# An antibody Fv against a bacterial DUF3630 family protein

The target is a small bacterial protein of the DUF3630 family. Its binding site is mostly helical, with aromatic and aliphatic side chains lying among polar ones and charged residues contributed by loops.

Target sequence: MKPSNRLEIDTLDNEWRDKDSVMLHACFQILKDCVNKERLLDGYTDWESDEKHRNAKAEIEFLYHWWISYSKPAEADFDNYELENEMLVRLINVRWALWT

Starting antibody Fv: VH: EVQLVQSGAEVKKPGASVKVSCKASGYTFTLYFIHWVRQAPGQGLEWIGGILPDPPFTVYRRKFQGRVTMTADTSTSTVYMELSSLRSEDTAVYYCARLRLYAELDVWGQGTLVTVSS VL: DVQVTQSPSSLSASVGDRVTITCRSSQSVVDSTGVNYLSWYLHKPGKAPQLLIYEASTRASGVPDRFSGSGSGTDFTLTISSLQPEDFATYYCMQYVDGVYTFGQGTKVEIK

Modelled complex:
Amino acid sequence: MKPSNRLEIDTLDNEWRDKDSVMLHACFQILKDCVNKERLLDGYTDWESDEKHRNAKAEIEFLYHWWISYSKPAEADFDNYELENEMLVRLINVRWALWT
Amino acid sequence: EVQLVQSGAEVKKPGASVKVSCKASGYTFTLYFIHWVRQAPGQGLEWIGGILPDPPFTVYRRKFQGRVTMTADTSTSTVYMELSSLRSEDTAVYYCARLRLYAELDVWGQGTLVTVSS
Amino acid sequence: DVQVTQSPSSLSASVGDRVTITCRSSQSVVDSTGVNYLSWYLHKPGKAPQLLIYEASTRASGVPDRFSGSGSGTDFTLTISSLQPEDFATYYCMQYVDGVYTFGQGTKVEIK
Repeated sequence: MKPSNRLEIDTLDNEWRDKDSVMLHACFQILKDCVNKERLLDGYTDWESDEKHRNAKAEIEFLYHWWISYSKPAEADFDNYELENEMLVRLINVRWALWT
Repeated sequence: EVQLVQSGAEVKKPGASVKVSCKASGYTFTLYFIHWVRQAPGQGLEWIGGILPDPPFTVYRRKFQGRVTMTADTSTSTVYMELSSLRSEDTAVYYCARLRLYAELDVWGQGTLVTVSS
Repeated sequence: DVQVTQSPSSLSASVGDRVTITCRSSQSVVDSTGVNYLSWYLHKPGKAPQLLIYEASTRASGVPDRFSGSGSGTDFTLTISSLQPEDFATYYCMQYVDGVYTFGQGTKVEIK
């Protein structure tokens, strides 16, 4: 399989969006691709090797579960911006583990 | 050992509410959704919704939106499902189950029978 | 709304028989990353459902290798290669599409 730097955001249509929204969806698409396409959690990394790796695996799983459910909510009408920022910060803090 | 242990059977009248608990053990409670699924007599399985405990985030099937509320108590590793405005067709066994990475429900509670009768 | 239809609704079989159950979705369950969000469950009266297969074809931990899953997109199959006495149960597929988890109506496997 060839490496690709192209990102396809499957949670946005082709309509114009403000870039804070595009940033959110793009960042979490990278996580989804790492888990689903690159099989990050089933790959070479020994996630049980120390506490740092165990915590990273747990965080990646949490963020993945959140995004999969959040990005396609049925009808949740509440202020999500603060939550989105919290999750983005958590993703930044675990990005060191997003390699295969 | 991962376990989900639910509260006991309930008998309710139409119009009342019921709150079913699901206590988790053997894994990190806050990292996984707990989903709720019910089975009415003679019927198949029906998804109701789910909760990610902390920070709390809920998803509900549209059919139940407005009647169901899910909450979590991280200090006791327990989720609750409350269903209001009960009707006879809400009679069912209610299960909690843990969601895993590829949308599979890998561990289930033992079930809670809720009977709604006049 | 997504529809999930299992076939057959019921069947009678003997110990040792090969059993095939199909699950058809009105929408594709494979997402843009190639994952099929499709799982299979075994359910006996008075017991909780038990996960058998996830991601269409991966056996859950502790599930005997006589259970196998196949398919992608809209059409999925659960196969029991040699039916055992403990396998008489109702089987459900479940899919996740667009924020919604949907079970098939179930397939009851009965002893002949």

Every structure and every change in binding described here is computed, with none measured. Binder residues carry H: or L: for the heavy or light chain, target residues have no prefix, and numbering is sequential along each chain. Each variant is made from and compared with the template, the best design so far.

## H:Y102I and L:S32K

H:Tyr102 in CDR-H3 hydrogen-bonds to Arg39, and L:Ser32 in CDR-L1 to Asp10. With both replaced, predicted affinity is far lower, and the starting design remains the template. The variant cannot be placed reliably on the target. Lost hydrogen bonding may contribute, but neither replacement can be singled out.

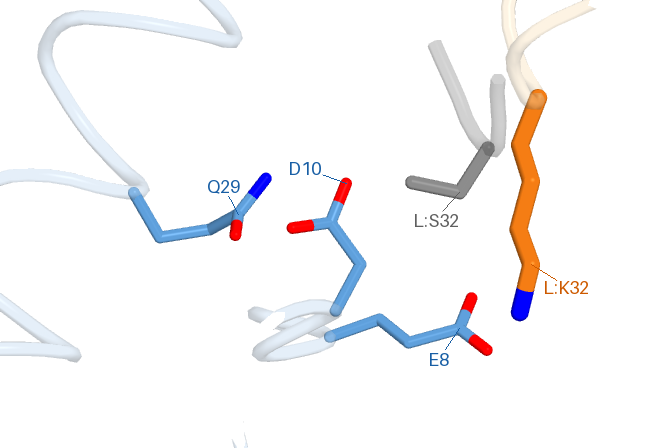
L:S32K is laid onto the template's pose near Glu8, Asp10 and Gln29, with the old side chain gray, the new one orange and target residues blue. Only one of the repeated predictions is pictured each time, with dashes for its possible hydrogen bonds; the description keeps to bonds found in a majority of the models.

## L:T33N and L:Y37F

In CDR-L1, L:Thr33 rests against Lys32, Asn36 and Lys37 and hydrogen-bonds to Asn36, while L:Tyr37 bonds to Asn36 and Tyr64. The variant ranks far worse. Its binding geometry is uncertain, though both replacements could disturb the bonds around Asn36.

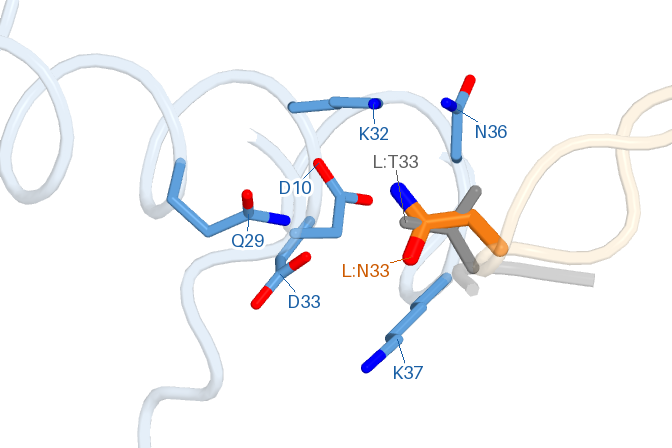
L:T33N is shown with Lys32, Asn36 and Lys37.

## L:T33Q

Here only L:Thr33, the threonine bonded to Asn36, changes. The replacement is predicted to be very harmful, and again no dependable complex emerges. A compact, branched threonine may fit this helix surface better than a flexible amide does.

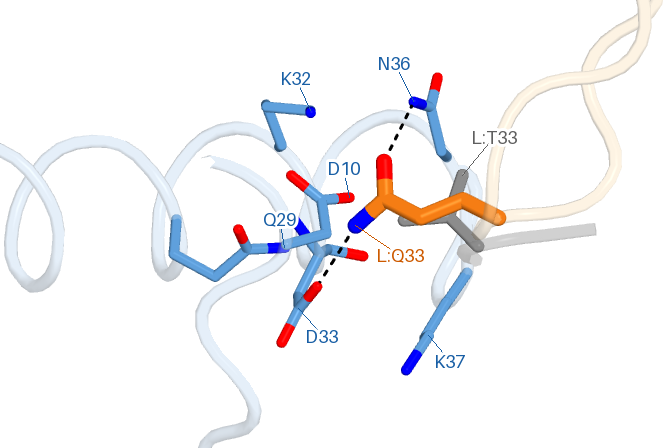
L:T33Q appears beside Lys32, Asp33, Asn36 and Lys37.

## H:P56V and H:E104L

Neither H:Pro56 in CDR-H2 nor H:Glu104 in CDR-H3 keeps steady contact with the target. Predicted affinity is higher, and this variant becomes the template. The new residues make no lasting contact either, but H:Tyr102 gains a hydrogen bond to the Val35 backbone as H:Tyr32 loses its bond to Glu61. Altered loop shape, or less negative charge near an acidic patch, could be responsible; the two effects cannot be separated.

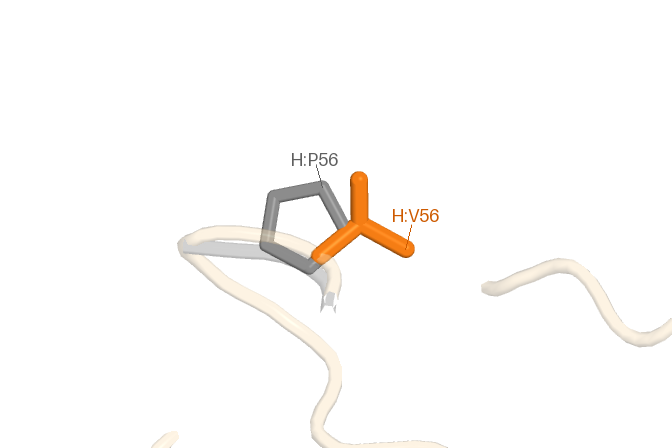
H:P56V is shown with no target residue near enough to draw.

## H:L101Y and L:Y96R

H:Leu101 in CDR-H3 nestles against Leu41, Glu61 and Tyr64. L:Tyr96 in CDR-L3 touches Ile68 and hydrogen-bonds to its backbone. The result is a much poorer predicted binder. Both new residues keep these contacts, and H:Tyr101 adds a bond to Asp42, so the contacts do not explain the drop.

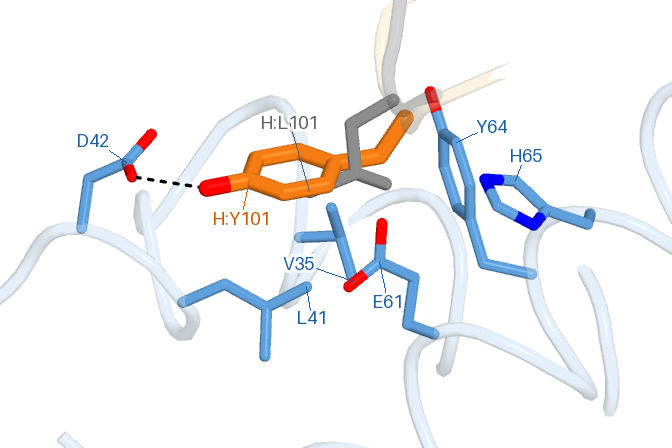
H:L101Y is drawn among Leu41, Asp42, Glu61 and Tyr64.

## H:R100K and L:D98A

H:Arg100 in CDR-H3 forms a salt bridge with Glu61, as L:Asp98 in CDR-L3 does with Lys72. Together the replacements lower predicted affinity. The lysine only grazes His65 and the alanine only grazes Lys72. Losing the bridges is a likely cause, although hydrogen bonds also shift elsewhere. Keeping a positive charge does not, in this variant, keep the ion pair.

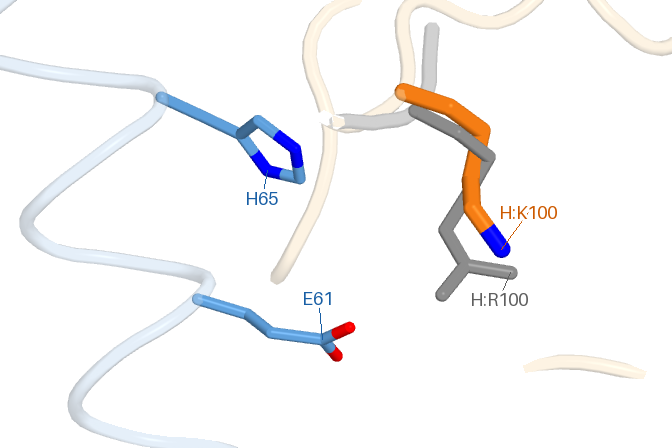
H:R100K is shown with Glu61 and His65.

## H:L52Y and L:T33E

H:Leu52 in CDR-H2 lies against Phe62 and Trp66, and L:Thr33 against Lys32, Asn36 and Lys37. This variant ranks worse. The tyrosine retains Phe62 but loses Trp66. The glutamate hydrogen-bonds to Gln29 and Asn36, yet approaches the acidic Asp10 and Asp33. Repulsion, poorer packing or both may outweigh the added bonding.

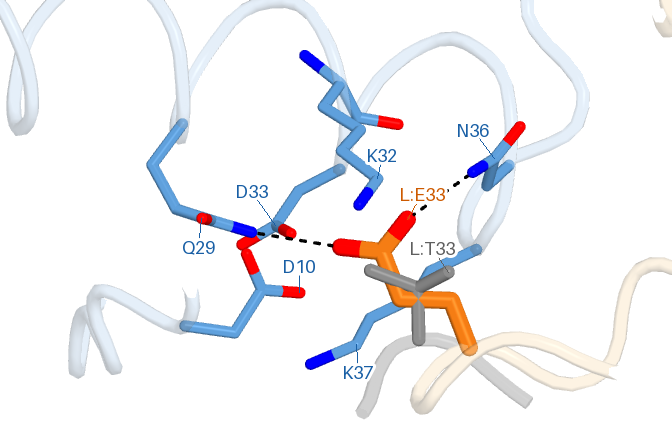
L:T33E is drawn with Asp10, Gln29, Asp33 and Asn36.

## L:V30L

L:Val30 in CDR-L1 has no persistent target contact. Leucine is predicted to be helpful and joins the template. It also stays off the target, while H:Leu101 exchanges a backbone hydrogen bond to His65 for packing, and L:Ser32 sits less snugly against Asp10. These shifts offer no clear explanation; the larger side chain may support its own loop.

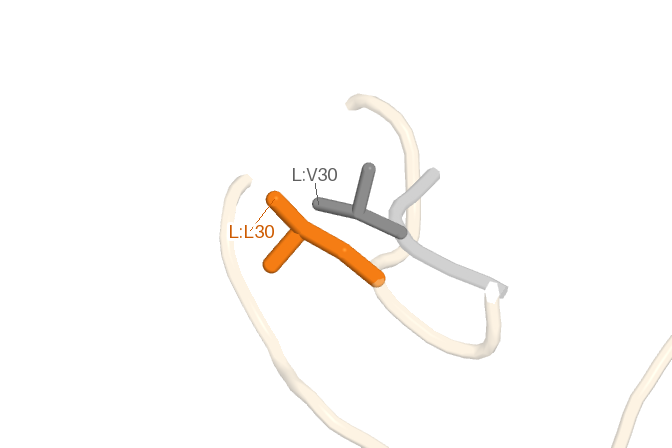
L:V30L appears without any target residue in drawing range.

## H:Y102L

In the current template, H:Tyr102 lies against Val35 and Arg39 and hydrogen-bonds to Asp42 and the Val35 backbone. Predicted affinity is far lower with leucine. No trustworthy pose is available, but leucine lacks both the ring and the hydroxyl that probably sustain those contacts.

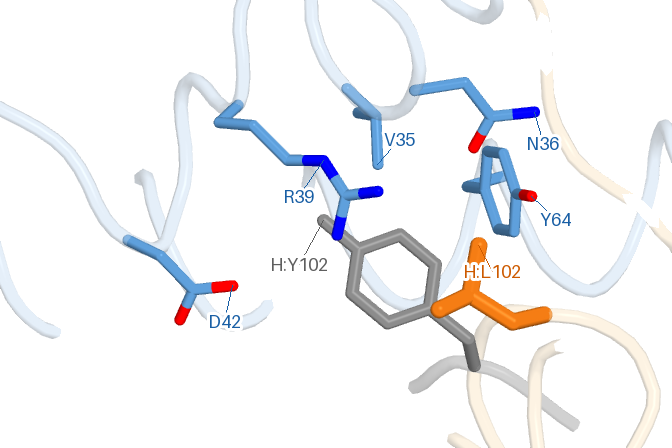
H:Y102L is shown near Val35, Arg39 and Asp42.

## H:L99G and L:G99E

H:Leu99 in CDR-H3 presses against His65, while L:Gly99 in CDR-L3 just brushes Lys72 and Ala74. The pair is predicted to be very harmful. The glutamate reaches Lys72, but the new glycine scarcely meets His65, and H:Leu101 and H:Tyr102 lose contacts too. Glycine may loosen CDR-H3, although its effect is not isolated.

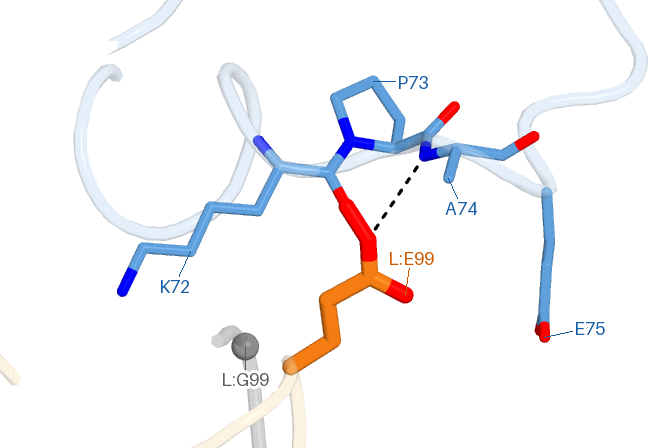
L:G99E is drawn beside Lys72, Pro73, Ala74 and Glu75.

## H:Y102N

A small polar residue now replaces H:Tyr102, the partner of Val35, Arg39 and Asp42. The variant ranks far worse. Asparagine bonds instead to Asn36 and Tyr64, and L:Tyr37 loses its own bond to Asn36. Taken with the leucine variant, this suggests that the position needs tyrosine's combination of reach, flat surface and polar tip.

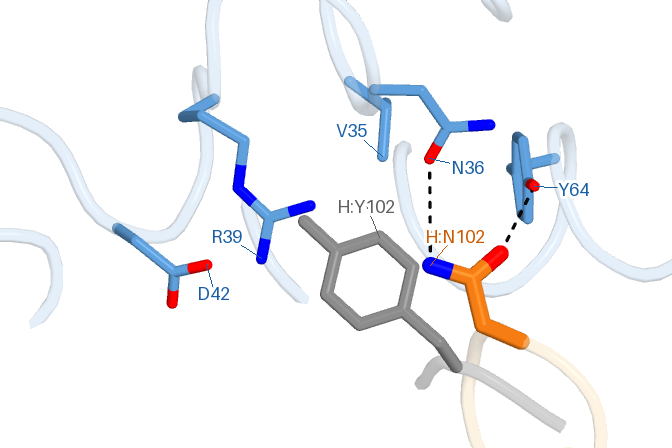
H:Y102N appears with Val35, Asn36, Arg39, Asp42 and Tyr64.

## L:L38F

L:Leu38 in CDR-L1 makes no regular contact with the target. Phenylalanine gives a better predicted binder, which becomes the template. The new ring does not engage the target either, but neighboring L:Tyr37 now meets Ile68. Better positioning of that tyrosine may be the benefit, despite L:Glu55 coming close to the like-charged Asp42.

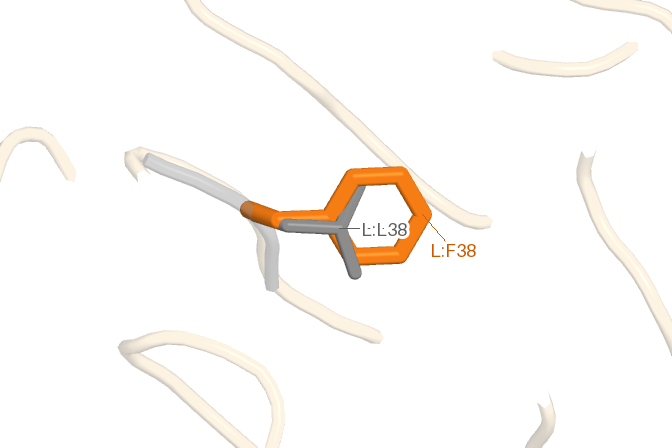
L:L38F is shown with no target residue close enough to include.

## L:D31V and L:Y37M

L:Asp31 in CDR-L1 forms a salt bridge with Lys32 while lying near Asp10. L:Tyr37 bonds to Asn36 and Tyr64 and leans on Tyr64 and Ile68. Replacing both makes predicted affinity much lower. Valine only skims Asn36, and methionine keeps just the packing against Tyr64. Losing the polar links probably costs more than any relief of repulsion from Asp10 returns.

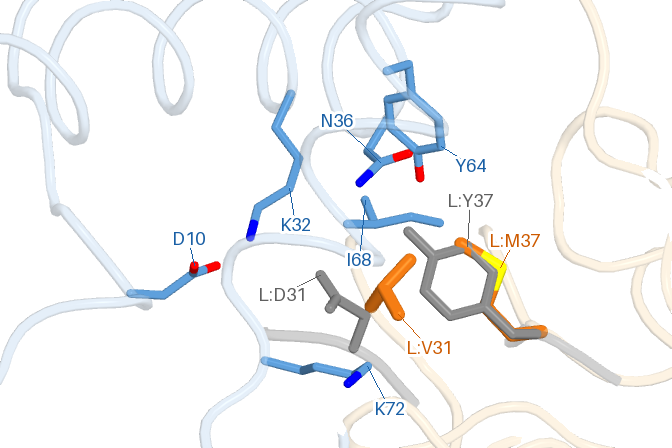
L:D31V and L:Y37M are drawn with Asp10, Lys32, Asn36, Tyr64 and Ile68.

## L:D31N and L:Y37F

The same partners of Lys32, Asn36 and Tyr64 receive close analogues, removing the aspartate's charge and the tyrosine's hydroxyl. This variant also ranks far worse. Asparagine holds no steady contact, and phenylalanine hardly reaches Tyr64. Similar shape appears insufficient at one or both positions.

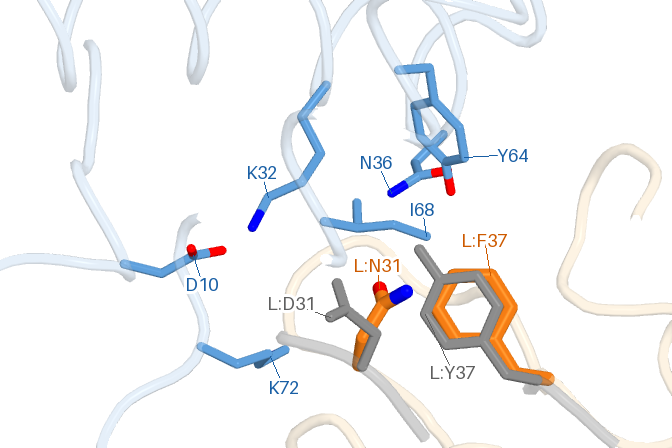
L:D31N and L:Y37F appear with Asp10, Lys32, Asn36, Tyr64 and Ile68.

## H:P55M and H:A103N

H:Pro55 in CDR-H2 sits against Leu83, Glu86 and Met87, and H:Ala103 in CDR-H3 lightly touches His65. Predicted affinity is essentially unchanged, so the template stays. Methionine gives up Met87, asparagine hydrogen-bonds to His65, and H:Asp54 gains a salt bridge with Arg90. The gains may be offset by lost packing, including that of H:Leu101 with His65 and L:Tyr37 with Ile68.

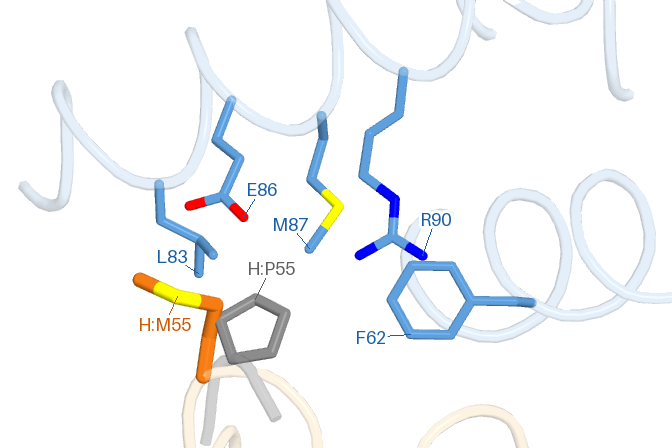
H:P55M is shown among Phe62, Leu83, Glu86, Met87 and Arg90.

## The final design

The best design carries H:P56V, H:E104L, L:V30L and L:L38F. Its predicted affinity is far higher than the starting design's, and its interface is modelled with confidence.

Final sequences: VH: EVQLVQSGAEVKKPGASVKVSCKASGYTFTLYFIHWVRQAPGQGLEWIGGILPDPVFTVYRRKFQGRVTMTADTSTSTVYMELSSLRSEDTAVYYCARLRLYALLDVWGQGTLVTVSS VL: DVQVTQSPSSLSASVGDRVTITCRSSQSVLDSTGVNYFSWYLHKPGKAPQLLIYEASTRASGVPDRFSGSGSGTDFTLTISSLQPEDFATYYCMQYVDGVYTFGQGTKVEIK

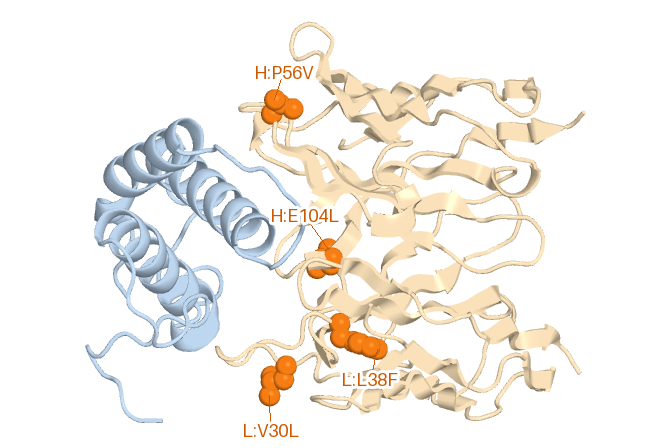
The final complex shows the target in pale blue and the binder in pale orange, with side chains that differ from the start as orange spheres.

## What the target wants from a binder

The predictions most clearly favor tyrosine at H:102, spanning Val35, Arg39 and Asp42, and threonine at L:33 beside Asn36. Paired replacements suggest, less directly, keeping H:Arg100 for Glu61, L:Asp31 for Lys32, and L:Tyr37 for Asn36 and Tyr64. They likewise support leucines at H:52, H:99 and H:101 against the helix bearing Phe62, Tyr64, His65 and Trp66.

The predictions disfavor stripping these polar groups, even through conservative replacements, and possibly adding an acid near Asp10 and Asp33. A new hydrogen bond does not by itself ensure a better rank. H:55 and H:103 tolerate the pair of replacements tried, while the predicted gains all come from hydrophobic replacements next to contact residues, which leave the contacting side chains in place.